User: A lone phenylalanine stands out in a leucine-rich, mostly helical site on my target, gas vesicle protein K from a Chloroflexota bacterium.

The target sequence is MTTSDATKIELELREEIARLRSLLPERIDLAPEDIERGLAGLVLTLVEFLRQVLERQAIRRMEGDTLTDEEVERVGVALMRLEQKIGEIAEQFGLDHDDIQLRIAAAS

The starting 82-residue minibinder is MSKKGIKSLVKAFRTLVRKNIKDPEVRKRFLRRILDFFHELAEIVSEIAEVLPGDPNVQVVLRLFKFMRQNFEEAVEEEEEE

Computed backbone of the complex, before any changes:
């Protein structure tokens, strides 16, 4: 769980960073508002990936039964707030939160 | 090693922003929105890390959010110094 899991997360992050870098030139081709949307989309894609990593780790800890009921509630609320905040920012840039999740799944 | 990859990505992102958003006022506002986003996210992730102490994967993610926030703070400061 410890060292092996940390290595796996770092590998996933490196792959996501490389994928995002490979996409940078292809997201710039239209009007200024589309440029901001594309740039924000790159940021939100990485952030949503990190959110999913946190969710997986939180679920593993809850399944390991090392958290009190209060801790489970706090983690769940914080994860919900994180997901909601990402969605709010996506909407500000005209991005669909579901499209961000689909893009991550397709890239795997 | 992840920090070097993130730093390189942020640097490439900043270059792309400057290349494609020419109006300095629009560019400053865009970067500030990104910075505010990371401020809020790092706070929420910090709360998760407090409940899951000692989890190395959670700590890696927290440090990455804080590092991203720091890099965008520097980016906004550089744009505002013009």
């Amino acid at each position: 769980m410890t060292t092996s899991d940390a290595t796996k997360i770092e590998l996933e992050l490196r792959e996501e960073i490389a994928r995002l870098r490979s996409l940078l030139p292809e997201r710039i081709d239209l009007a200024p508002e589309d440029i901001e949307r594309g740039l924000a989309g790159l940021v939100l894609t990485l952030v949503e990936f990190l959110r999913q990593v946190l969710e997986r780790q939180a679920i593993r800890r809850m399944e390991g039964d090392t958290l009190t009921d209060e801790e489970v509630e706090r983690v769940g609320v914080a994860l919900m707030r994180l997901e909601q905040k990402i969605g709010e920012i996506a909407e500000q840039f005209g991005l669909d939160h579901d499209d961000i999740q689909l893009r991550i799944a397709a890239a795997s | 090693m992840s920090k070097k990859g993130i730093k390189s990505l942020v640097k490439a992102f900043r270059t792309l922003v400057r290349k494609n958003i020419k109006d300095p006022e629009v560019r400053k506002r865009f970067l500030r929105r990104i910075l505010d986003f990371f401020h809020e996210l790092a706070e929420i992730v910090s709360e998760i890390a407090e409940v899951l102490p000692g989890d190395p994967n959670v700590q890696v993610v927290l440090r990455l959010f804080k590092f991203m926030r720091q890099n965008f703070e520097e980016a906004v400061e550089e744009e505002e110094e013009e």

How should I read the comparisons?

Advisor: All structures and outcomes here are computed, not measured, so real binding may differ. Mutations are always in the binder, and I label target residues as such. Each mutant is compared with the baseline, the best design so far, and only improvements carry forward.

User: What does K66R change about predicted binding?

Advisor: Nothing. Neither lysine nor arginine at this helix 3 position keeps hold of the target.

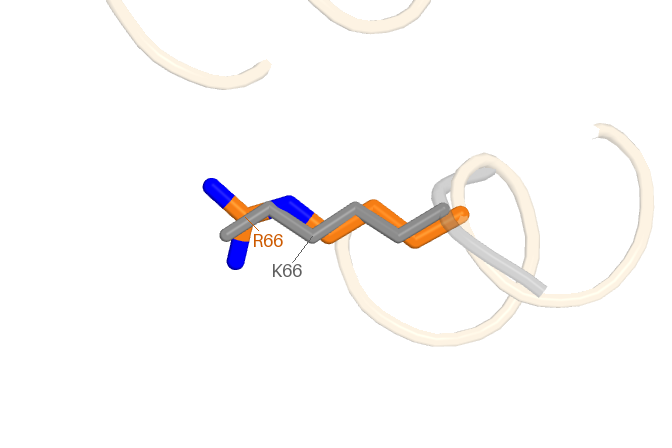
K66R, with the old side chain gray and the new orange; target residues, otherwise blue, are too distant to appear. In every panel, a dashed line is a polar contact in that particular model; the text counts only contacts that most of the models share.

User: Does combining F13W, E47I, N57S and L64F enhance affinity?

Advisor: No, predicted affinity is comparable. W13 adds a hydrogen bond to the backbone of target L39, and F64 reaches target E10 and I17. However, I47 gives up the salt bridge to target R81, and S57 loses packing against target D5 and I9. Gains and losses may cancel.

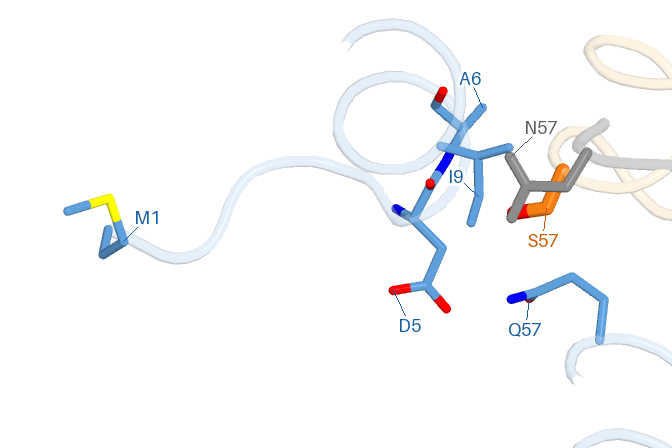
N57S beside target D5, A6, I9 and Q57.

User: Will L41A let the binder engage the target more strongly?

Advisor: Yes, more strongly in the prediction, so this becomes the baseline. The helix 2 leucine lies against target V47, L82 and K85, whereas alanine only grazes target L82. Lost packing doesn't explain a gain, though a smaller side chain may let the helices settle together more comfortably.

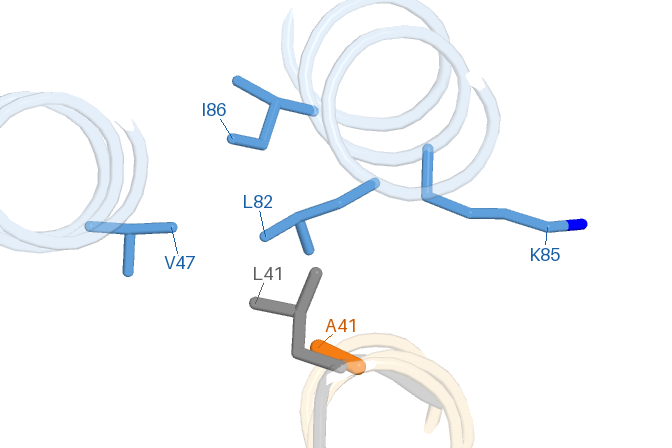
L41A among target V47, L82, K85 and I86.

User: Suppose I6Q, F30Q, V61Y and L64M are present. Is this a poorer binder?

Advisor: Yes, it is predicted to be far poorer. Q6 loses target I17, and Q30 loses target L39 and A40 while retaining target E36 and F93. Y61 adds target I9, and M64 keeps leucine's partners. Putting polar glutamines on hydrophobic patches could be costly, but no single mutation is isolated.

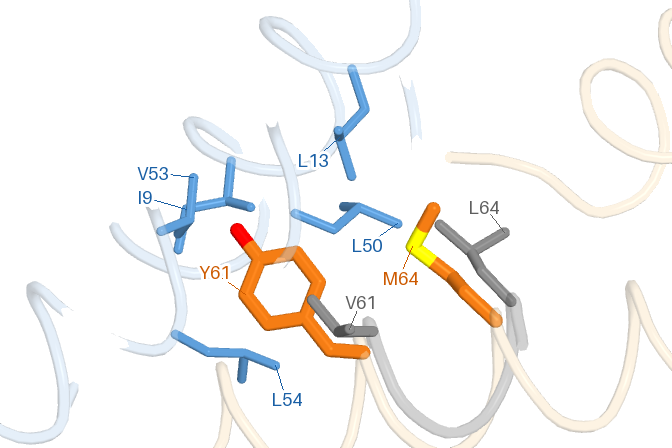
V61Y and L64M with target I9, L13, L50, V53 and L54.

User: How does V61W alone look for binding?

Advisor: Poor; modelled binding deteriorates. On helix 3, tryptophan keeps valine's contacts with target L50, V53 and L54, adding target L13 and a hydrogen bond to target Q57. But binder V45 and I48 both lose target L54, suggesting that the large ring displaces neighbouring helix 2.

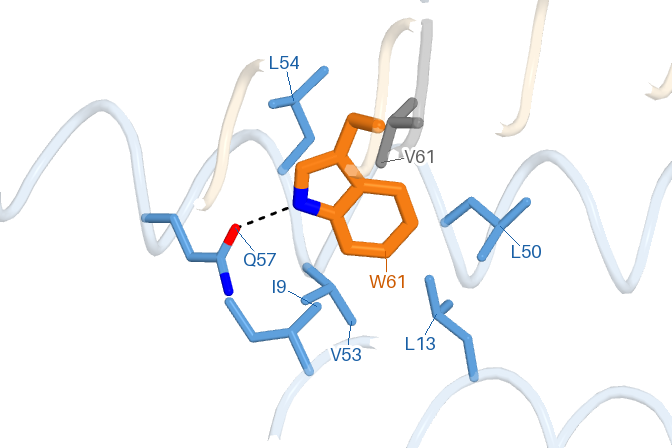
V61W near target L13, L50, V53, L54 and Q57.

User: Is I48V an upgrade?

Advisor: No, more of a predicted sidegrade. The helix 2 isoleucine meets target L54, V75, A78 and L79, while the shorter valine only brushes target L54 and A78. Binder L52 picks up target V75, perhaps compensating.

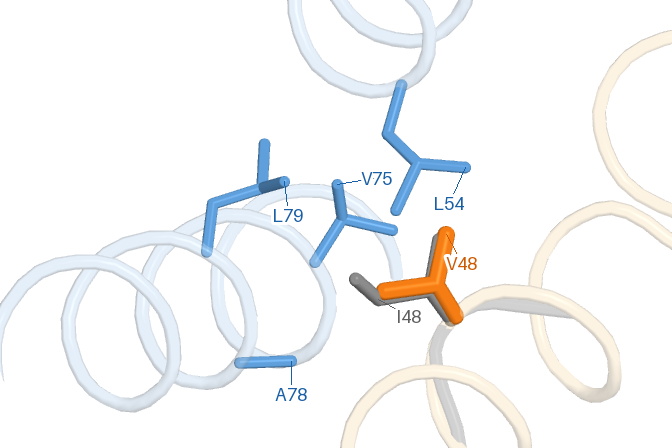
I48V with target L54, V75, A78 and L79.

User: Briefly, what is the binding consequence of M1S, A12K, N57D and F65A?

Advisor: None is predicted. S1 lets go of target E10, L13 and I17, and A65 of target V47 and L50. K12 reaches target L24 but brings positive charge near target R21, while D57 adds a hydrogen bond to target Q57. These contacts don't explain why so much lost packing is tolerated.

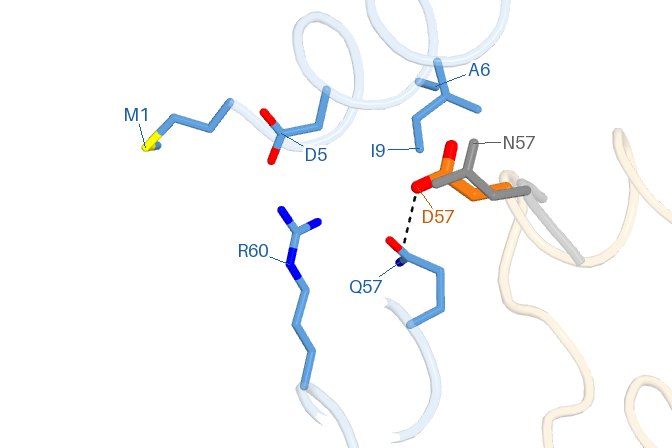
N57D near target I9, Q57 and R60.

User: Does the mutant with K19L, I34Y, I48V and P56E show enhanced affinity?

Advisor: No, computed affinity is diminished. Where I34 meets only target F93, tyrosine also reaches target A40, V43, L44 and I89. E56 shifts from target A6 to T2, L19 has no lasting contact, and V48 again packs lightly. Since I48V alone is neutral, crowding by Y34 or losing the rigid proline may be responsible.

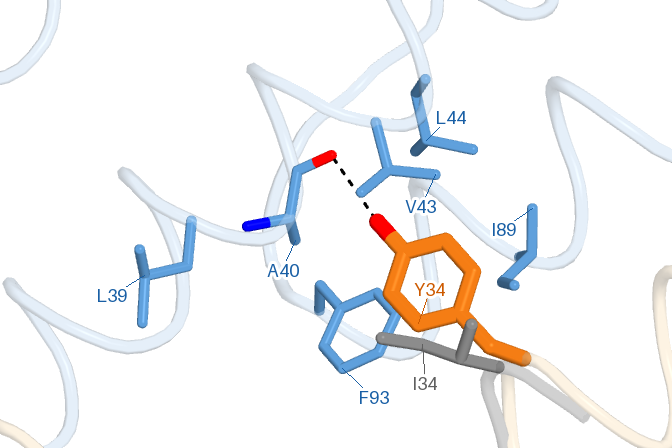
I34Y among target A40, V43, L44, I89 and F93.

User: Will V26R make the binder hold on more strongly?

Advisor: No, about as strongly, by prediction. Valine on helix 2 scarcely reaches target E36, and arginine forms a salt bridge with it. Competition from water may leave that pairing little net value.

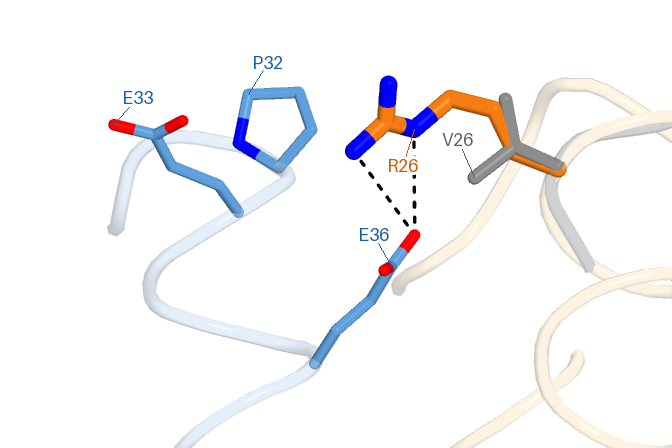
V26R beside target P32, E33 and E36.

User: Suppose I combine M1S, I21L, I44H and N57D. Does binding suffer?

Advisor: No, it is expected to be about as good as before. In its loop, L21 trades target L39 for target P32, I35 and E36. H44 keeps target R81 and L82 but loses target A78, S1 sheds methionine's contacts, and D57 retains asparagine's partners. These positions seem to allow some rearrangement.

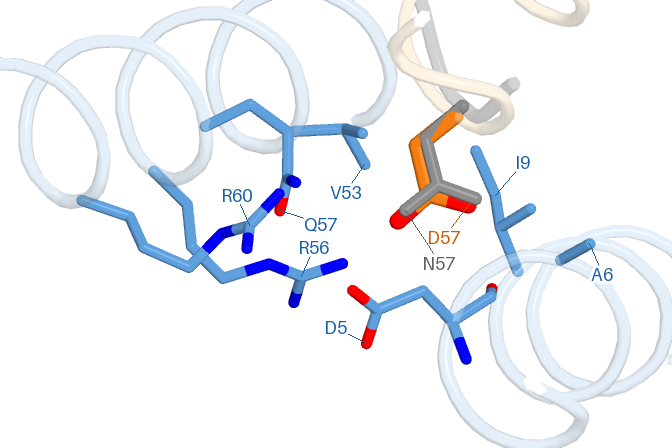
N57D with target I9, V53, R56 and Q57.

User: How do M1S, S8A, L52M and F65Y look together?

Advisor: Unremarkable, with predicted binding unchanged. Y65 preserves the ring's packing against target V47 and L50 and adds a hydrogen bond to the former's backbone. M52 keeps target A58 and R61 but loses target L67. S1 only skims target R14, and A8 drops a faint contact with target R21.

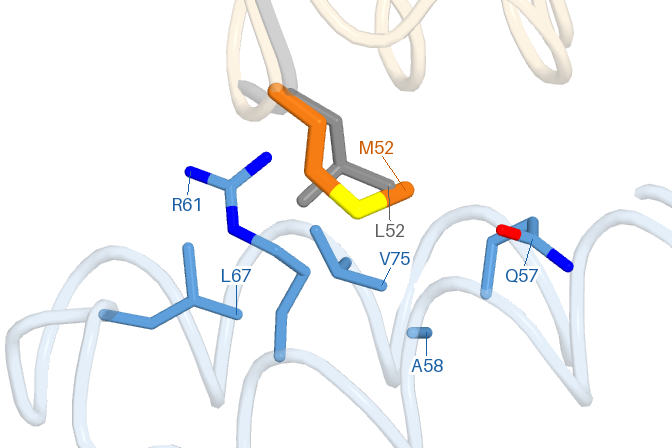
L52M near target A58, R61, L67 and V75.

User: Is the set M1S, L9F, L16V and K19L an upgrade?

Advisor: Yes, a predicted upgrade, and all four join L41A in the baseline. On helix 1, F9 keeps target L20, R21 and L24 and exchanges target I17 for target L42 and V43. V16 keeps target L24 and swaps target P25 for L39. S1 and L19 make only glancing contacts, while binder N20 gains a hydrogen bond to the backbone of target E26. A ring bridging hydrophobic residues on two target helices is a plausible cause, but the credit belongs to the set.

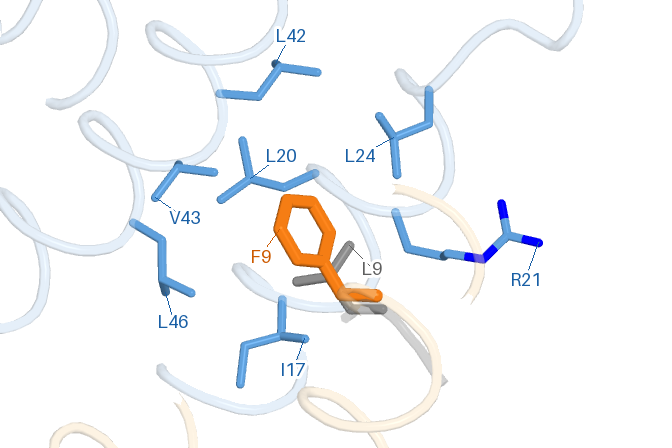
L9F among target I17, L20, R21, L24, L42 and V43.

User: What is the expected effect of I48V on this baseline?

Advisor: None. Valine contacts target L54 in place of target A78 and L79, apparently an even hydrophobic exchange.

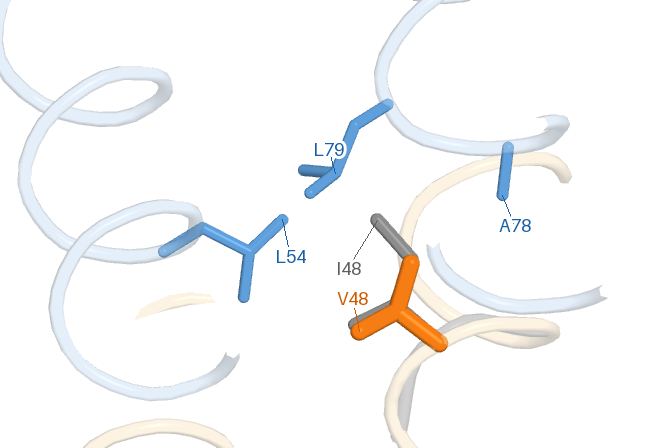
I48V beside target L54, A78 and L79.

User: Does N57D by itself enhance affinity?

Advisor: No, modelled affinity is comparable. Aspartate stays against target I9 and Q57 and hydrogen-bonds to the latter. Neighbouring binder P56 loses target M1 and A6, possibly offsetting that bond.

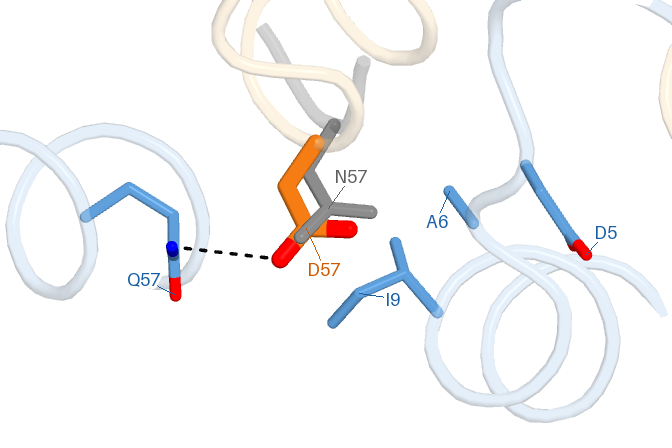
N57D with target D5, A6, I9 and Q57.

User: Will S8L, F9M, F37L and F65W let it engage more strongly?

Advisor: No, far less strongly in the prediction. L8 rests against target R21, but M9 loses target L20, L24, L42 and V43 while finding target I17 and L46. L37 exchanges target K85 and I86 for target L44, and W65 loses target L50. The three phenylalanines probably fit this hydrophobic surface better, though their contributions can't be separated.

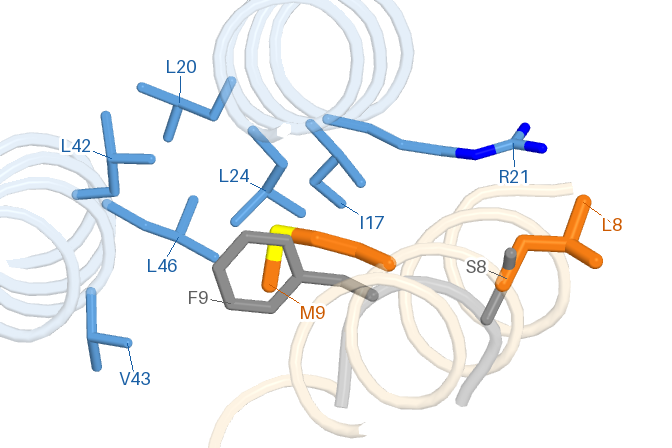
F9M and S8L near target I17, R21, L24, L42 and L46.

User: Suppose S8E is present. Does it become a poorer binder?

Advisor: No, it is predicted to be about as good. Serine on helix 1 hardly reaches target R21, and glutamate makes a salt bridge to it. Binder A12 loses its contact with that same arginine, which may even things out.

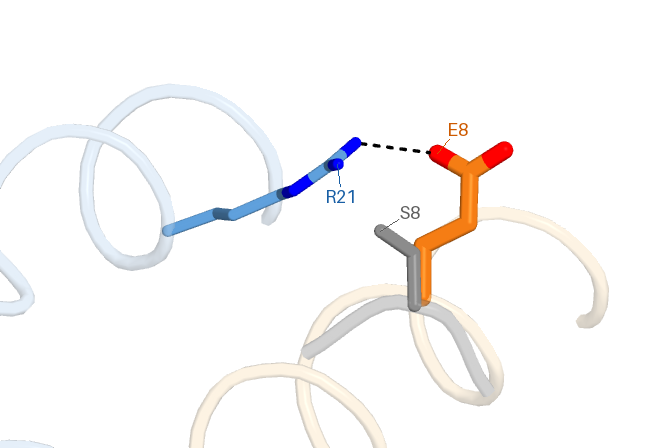
S8E beside target R21.

User: How does D55N look?

Advisor: Unremarkable, with computed binding unchanged. The loop aspartate lightly touches target Q57 and R61. Asparagine settles against target Q57 with a hydrogen bond, so the negative charge seems dispensable.

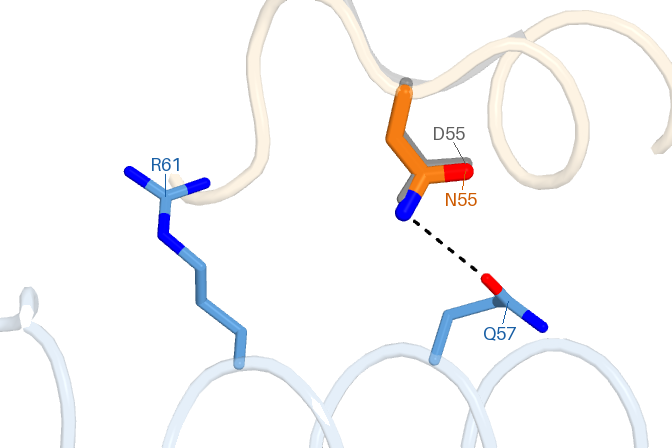
D55N with target Q57 and R61.

User: Is E47V an upgrade?

Advisor: No, the prediction is a sidegrade. Valine on helix 2 gives up salt bridges to target R74 and R81 and merely grazes target R74 and A78. Those bridges apparently contribute little.

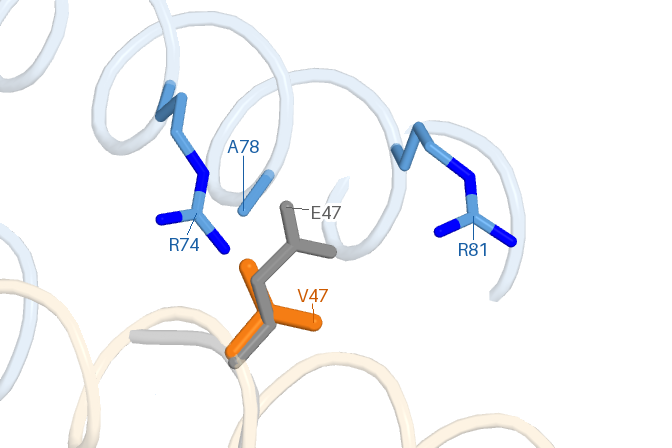
E47V near target R74, A78 and R81.

User: What is the predicted consequence of D55E?

Advisor: None. The longer side chain turns a faint contact with target R61 into a salt bridge, perhaps too flexible or exposed to matter.

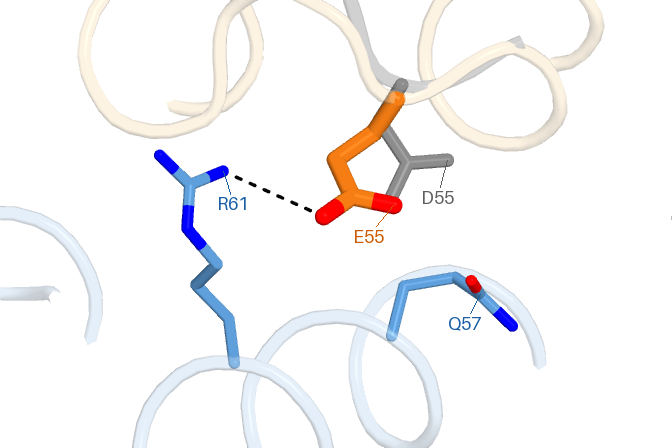
D55E beside target Q57 and R61.

User: Which design comes out best overall?

Advisor: The baseline carrying M1S, L9F, L16V, K19L and L41A. It is predicted to bind better than the starting design, with a confidently modelled interface.

Its sequence is SSKKGIKSFVKAFRTVVRLNIKDPEVRKRFLRRILDFFHEAAEIVSEIAEVLPGDPNVQVVLRLFKFMRQNFEEAVEEEEEE

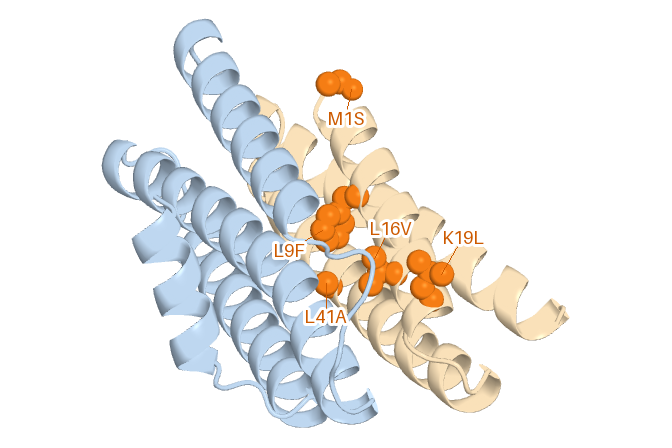
The final complex, with the target pale blue, the binder pale orange and side chains that differ from the start as orange spheres.

User: What does this target want from a binder?

Advisor: The predictions favor a broad hydrophobic face with carefully sized side chains. On helix 1, aromatic F9 and F13 and compact V16 cover target L20, L24, L39, L42 and V43, while polar N20 bonds to the backbone of a target loop. On helix 2, F30 meets target L39 and F93, and F37 and F38 gather around target V47. Aliphatic residues at binder positions 44, 48 and 52 continue the face, and V61 and F65 on helix 3 cover the patch around target L50.

The predictions also favor restraint: alanine over leucine at binder position 41, and valine over tryptophan at 61. With less certainty, because the mutations come in groups, they argue against glutamine at 6 and 30, tyrosine at 34, and replacing the phenylalanines at 9, 37 and 65 together. Extra salt bridges to target R21, E36 or R61 bring no predicted gain, so hydrophobic fit appears to matter more here than added charge pairs.